# Editing a minibinder against a DUF4376 protein

The target was a DUF4376 domain-containing protein from Pseudomonadaceae. Every structure and binding effect described here was predicted by computer, not measured.

Target sequence: MNIDFSKIITASDKQAKQEQALRDAFKLARAAAVKAITVTTASGQVFDGDETSQGRMARAILGLESAGDGATVRWVLHDNTSVDVGAPELREALALAGQAQADLWVQPQG

Starting design, a 74-residue minibinder: SSEELVAAAATILIGYAIYRRRYGRRLPINYETVAGVRRFLADLRRFLDEIGDDSEEARKARRAIDRMEELLNQ

Structure prediction before any mutation:
Amino acid sequence: MNIDFSKIITASDKQAKQEQALRDAFKLARAAAVKAITVTTASGQVFDGDETSQGRMARAILGLESAGDGATVRWVLHDNTSVDVGAPELREALALAGQAQADLWVQPQG
Amino acid sequence: SSEELVAAAATILIGYAIYRRRYGRRLPINYETVAGVRRFLADLRRFLDEIGDDSEEARKARRAIDRMEELLNQ
């Protein structure tokens, strides 16, 4: 009686590869979804909202608050157009982007 | 392909995040195993059916769920 153990091992290898591919896919998918975050403020302007853009927004807000009321900064929107924006709109954009990112962080449950 | 798997997963996560925020429903996700992913997809499909949303957002999420299940069956 000869059982072909190589077929049993191959099936186990296939399942292990599939589960590794799933783990990798969901990690990459979450990262990709964060990179693709865009947000629309009440003005109708669409901002990039990925982690790098959020950092730039936070730093720009601090600089604008130091420059006084009504200060603006040149900002490149999602469609690559440039606009002058103030701190209130950047705060709105940052808040929306941070919430969008928080909504993407899902915790595995056993 | 792995690219298709990542794309489906990303669409599913975006859809889930939108509906979790909109409706306040949290679903368990275990993406460490095939069974965990299948359970999450079934729960998410049931949630989408329960709310009865026929929007493009809901249709996109359902198509991504179907695609993920298809990929899992290969």

The binder's first helix lay along a helical face of the target, with Leu5, Val6, Ala9, Ala10, Leu13 and Ile14 covering a largely nonpolar strip from target Ala21 to Ala33. Farther along, binder Arg20 and Arg21 met target Asp103. A binder loop set Tyr31 and Glu32 against target Arg23, while Val34 and Val37 in the second helix and Met68 and Leu72 in the third gathered around target Leu22 and Phe26.

Each design was compared with the reference, the best design so far, which was initially this one. All edits were to the binder.

1. With L5D, L13V and R21S included, the binder was predicted to underperform the reference. All three first-helix positions lost contacts. Asp5 only grazed target Ala25, the shorter Val13 no longer reached target Arg30, and Ser21 gave up the salt bridge to target Asp103. Any of these could have contributed.

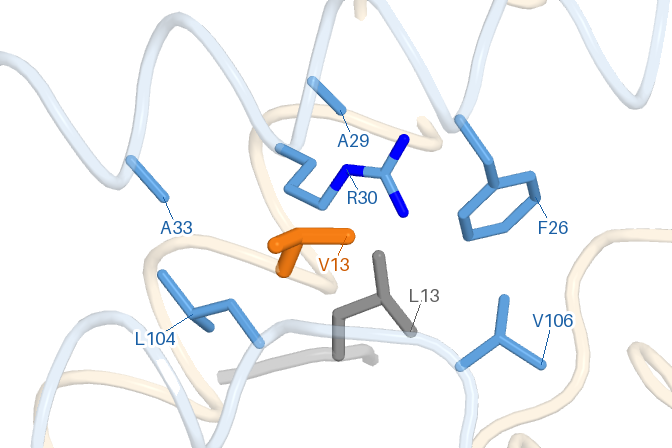
L13V near target Phe26, Ala29 and Arg30, with the old side chain gray, the new one orange and target residues blue. These views use one predicted model apiece and draw its polar contacts as dashes; the discussion ignores those that don't recur across predictions.

2. It seemed that L5K and R21Y left predicted affinity lower. Leu5 had rested on target Ala21, Leu22 and Ala25, a nonpolar patch probably ill suited to lysine, which only brushed Ala25. Binder Tyr21 traded arginine's contacts with target Gln99 and Asp103 for a glancing touch on Leu96.

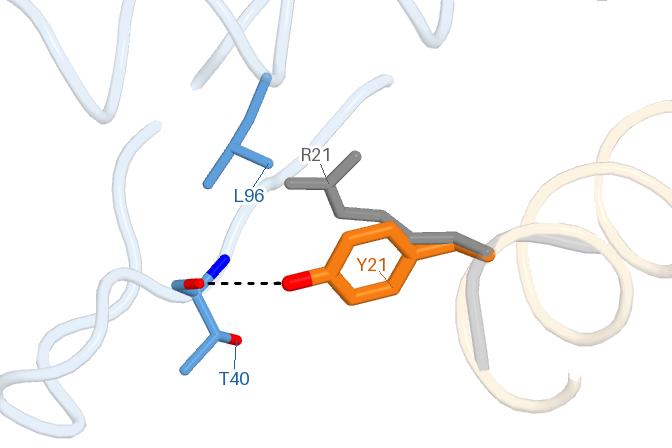
R21Y near target Thr40 and Leu96, with the old binder laid onto the new pose.

3. This design tried V6R, I14V and L72F, and modelled binding dropped. In the first helix, Arg6 kept target Leu28 but lost Ala25, and the smaller Val14 fell away from target Ala33. Binder Phe72 retained leucine's contacts, so thinner packing along the first helix was a plausible cause.

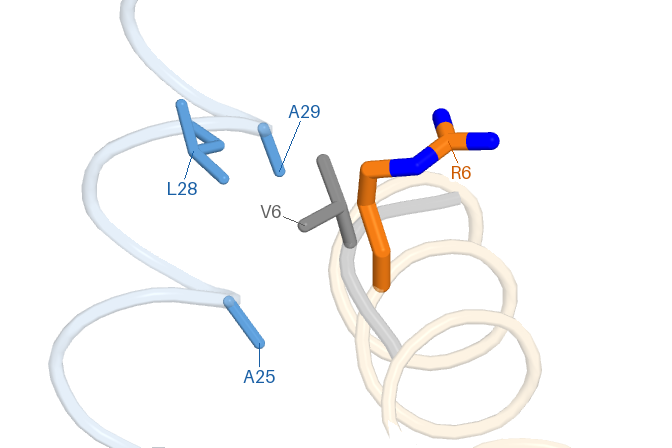
V6R beside target Ala25, Leu28 and Ala29.

4. The predicted effect of L5I and Y31W was that binding got neither stronger nor weaker, and the reference stayed. In the loop, Trp31 met target Arg23, Phe26 and Pro108 as tyrosine had. Binder Ile5 held only target Ala25, suggesting that a bulky nonpolar side chain could serve without all of leucine's contacts.

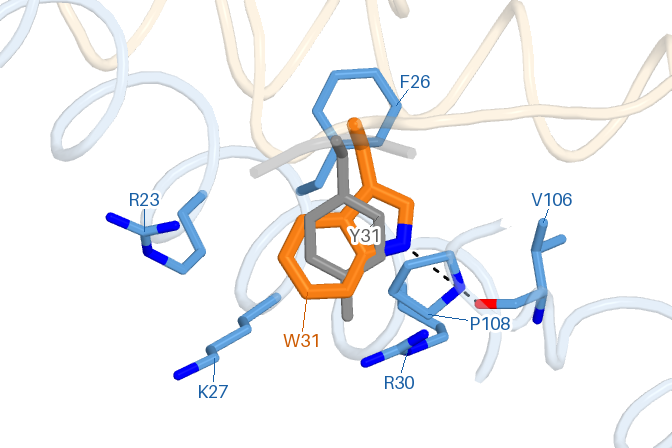
Y31W among target Arg23, Phe26 and Pro108.

5. For L5N with A9Y, the affinity prediction pointed down. Polar Asn5 scarcely reached target Ala25. Binder Tyr9 spread from alanine's partner, target Phe26, onto Ala25 and Ala29, but binder Val37 and Met68 lost their hold on Phe26. The new ring may have crowded them out.

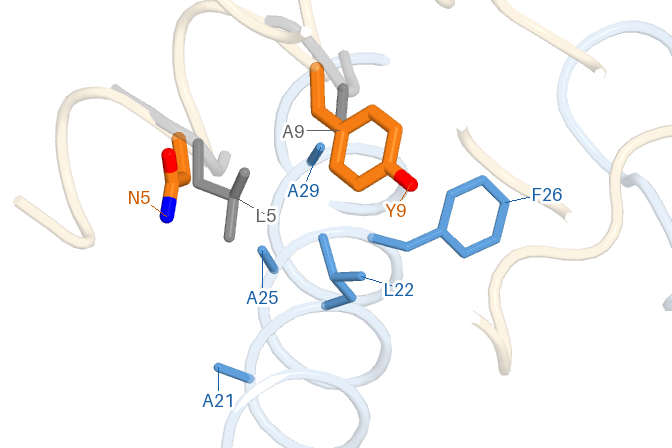
A9Y and L5N facing target Leu22, Ala25, Phe26 and Ala29.

6. With A10V and A17G included, the binder was expected to outbind the reference, and both edits were carried forward. In the first helix, Val10 reached target Ala32 as well as Ala29, while Gly17 gave up alanine's contacts with target Asp103 and Leu104. Binder Ile29 gained a backbone hydrogen bond to target Gln107. Valine plausibly filled spare room over the small alanines, although neither edit was tested alone.

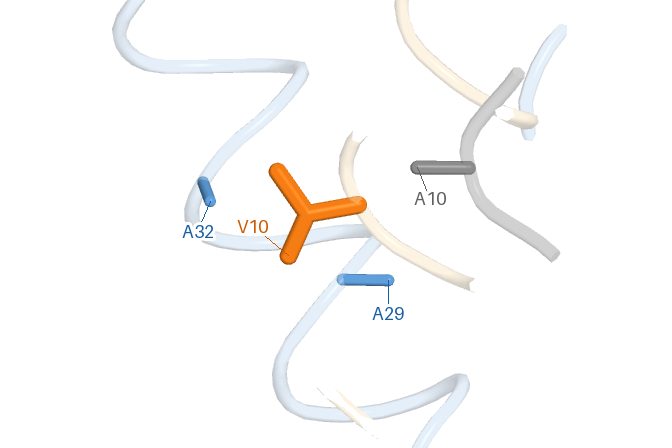
A10V beside target Ala29 and Ala32.

7. It appeared that L5K, A9G and Q74Y left computed affinity far lower. Binder Lys5 only skimmed leucine's patch, and Gly9 lost alanine's firm contact with target Ala25 and Phe26. Glycine may also have loosened the helix. At the binder's end, Tyr74 lost a backbone hydrogen bond to target Lys14.

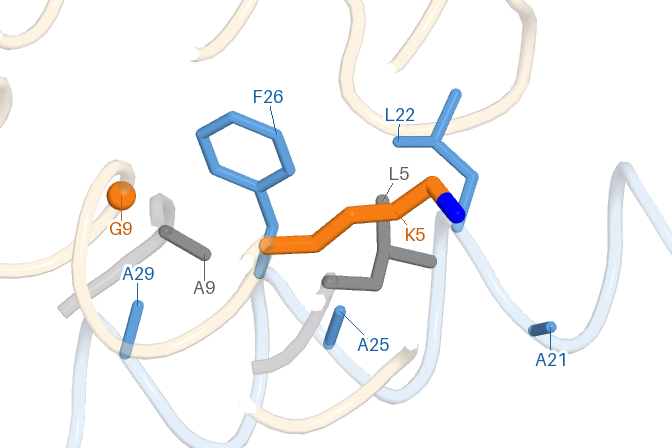
L5K and A9G opposite target Ala21, Leu22, Ala25 and Phe26.

8. This design tried R20K and P28R, and modelled binding held steady, so neither was kept. Binder Lys20 preserved arginine's salt bridge to target Asp103, as another positive side chain might. In the loop, Arg28 remained as peripheral as proline had been.

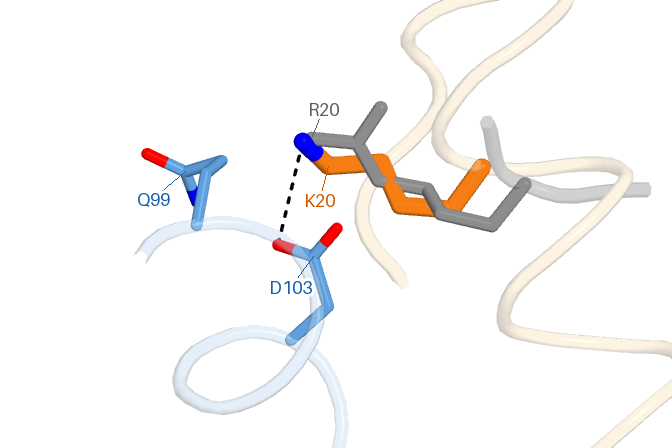
R20K near target Gln99 and Asp103.

9. The expected effect of L13F and E32F was that binding got much weaker. Binder Phe13 kept leucine's partners and added target Val106, whereas Phe32 lost glutamate's salt bridge and backbone hydrogen bond to target Arg23. Added packing evidently did not compensate, and the larger ring at position 13 may itself have fitted poorly.

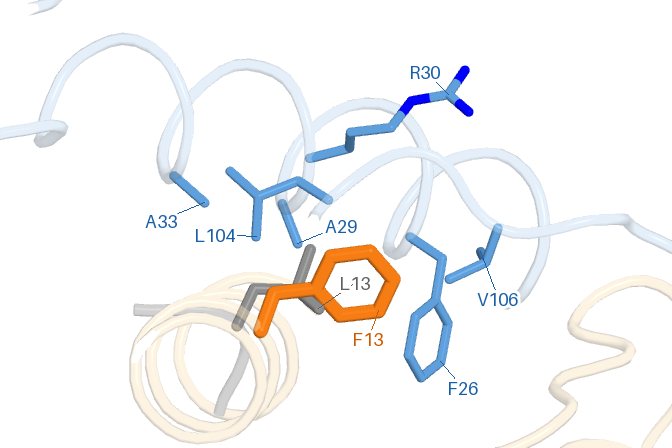
L13F among target Phe26, Ala29, Arg30 and Val106.

10. For L5A with T33S, predicted affinity went sharply down. Binder Ala5 barely reached target Ala25, and Ser33 in the loop lost threonine's faint contacts with target Glu19 and Leu22. Alanine is nonpolar and suits helices, so position 5 probably needed size too.

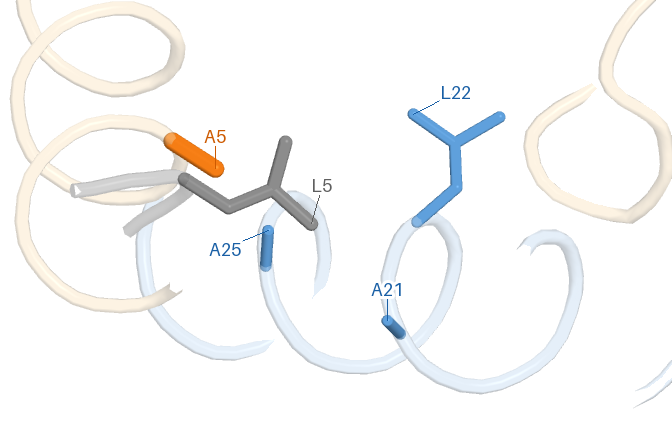
L5A opposite target Ala21, Leu22 and Ala25.

11. With L13Y and V37M included, the binder was predicted to fall far short of the reference. Binder Tyr13 added target Leu104, and Met37 kept valine's partners, target Leu22 and Phe26. However, binder Ile29 and Val34 lost their hydrogen bonds to the target. Extra bulk in the center may have displaced these neighbors.

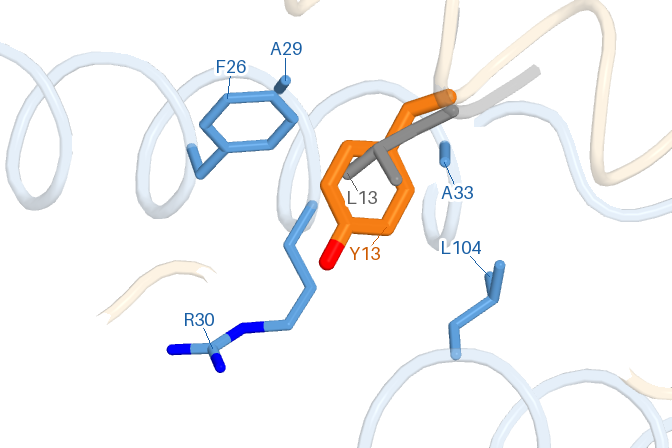
L13Y among target Phe26, Ala29, Arg30 and Leu104.

12. It seemed that Y19F and R20S left predicted affinity higher, and this design became the reference. Position 19 in the first helix had no stable target contact before or after. Ser20 surrendered the salt bridge to target Asp103, while binder Arg26 settled against that aspartate. The smaller serine may have made room, but the contacts did not clearly explain the gain.

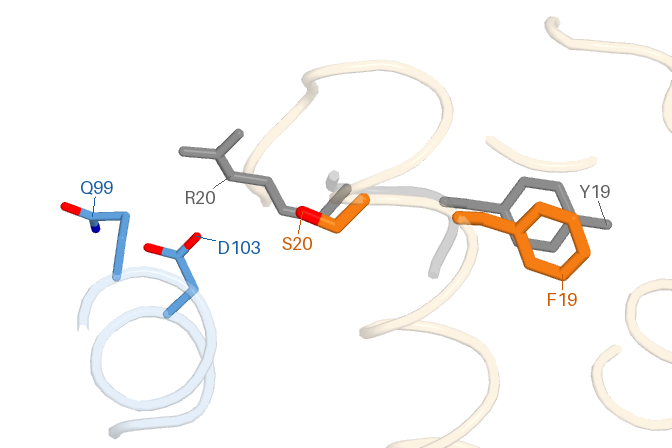
R20S and Y19F with target Gln99 and Asp103.

13. This design tried E32D, T33M and V34N, and modelled binding dropped steeply. No reliable bound arrangement emerged, so the new contacts were unknown. Previously, binder Glu32 had held target Arg23, and Val34 had lain against target Gln18, Glu19 and Leu22. The edits may have disrupted this junction between loop and second helix.

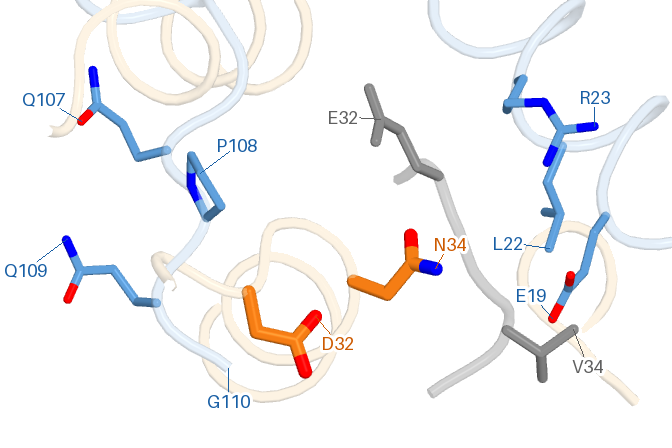
V34N and E32D laid onto the earlier design's pose, near target Glu19, Leu22 and Arg23.

14. The computed effect of A9Y and Y31D was that binding got much weaker. Here too the binder's placement was uncertain. In the reference, Ala9 had fitted against target Ala25 and Phe26, and Tyr31 had covered target Phe26 and Val106 while hydrogen bonding to Arg30. Crowding at one site and losing a ring at the other were both plausible causes.

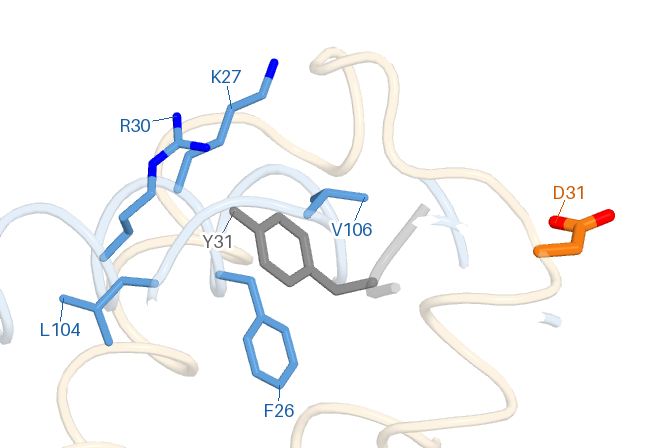
Y31D laid onto the earlier design's pose, near target Phe26, Arg30 and Val106.

15. For R21V, A35E and E56P, the affinity prediction pointed up, and all three were kept. Binder Arg21 had by now touched only target Ala100, whereas Val21 also met Leu96 and Gln99, suggesting that a compact nonpolar group suited this spot. Binder Ser20 gained a hydrogen bond to target Asp103. Positions 35 and 56, in the second and third helices, stayed off the interface but could have helped indirectly.

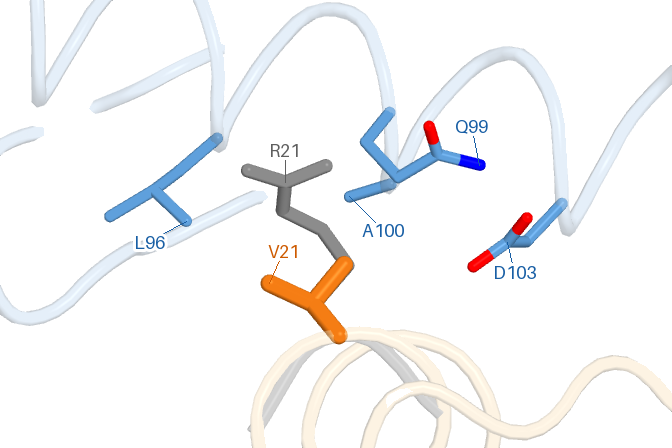
R21V near target Leu96, Gln99 and Ala100, with the old binder laid onto the new pose.

16. With M68H and L72V included, the binder was expected to underperform the reference by a wide margin. In the third helix, His68 kept target Phe26 and added Leu22, but brought a polar ring to a greasy surface. Val72 retained the backbone hydrogen bond to target Gln18 yet lost leucine's packing on Gln18 and Leu22. Either change could have hurt.

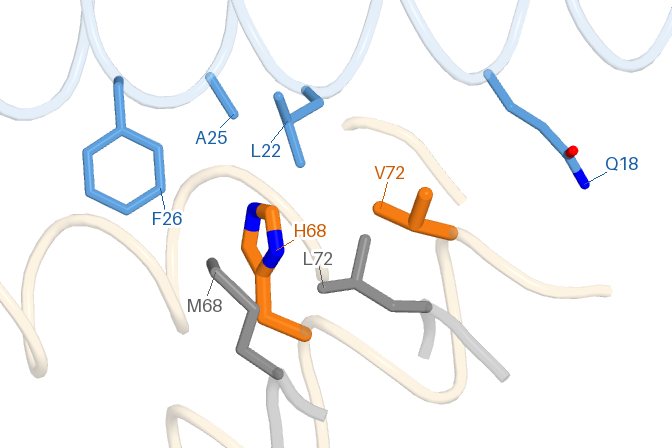
L72V and M68H beside target Gln18, Leu22 and Phe26.

The best design overall was design 15, which carried A10V, A17G, Y19F, R20S, R21V, A35E and E56P. It was predicted to bind far better than the start, with a confidently modelled interface.

Final sequence: SSEELVAAAVTILIGYGIFSVRYGRRLPINYETVEGVRRFLADLRRFLDEIGDDSPEARKARRAIDRMEELLNQ

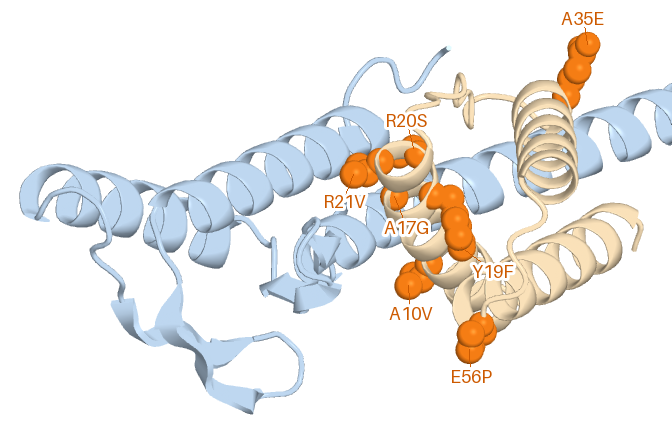
The final complex, with the target pale blue, the binder pale orange and side chains that differ from the start as orange spheres.

The predictions favored close nonpolar cover of the target helix around Leu22, Phe26 and Ala29. On the binder, that meant a bulky aliphatic residue at position 5, alanine at 9, valine at 10 and leucine at 13, supported by Val6, Ile14, Val34, Val37, Met68 and Leu72. The favored loop had an aromatic residue at 31 and Glu32 paired with target Arg23. Near target Asp103, the best design used small, polar Ser20 and a salt bridge from Arg26, with compact Val21 alongside.

Designs fared worse in prediction when they included polar or tiny residues at binder position 5, glycine or tyrosine at 9, aromatic rings at 13, aspartate at 31, or replacements for Glu32, Val34, Met68 or Leu72. Because edits always came in groups, each of these preferences remained an inference.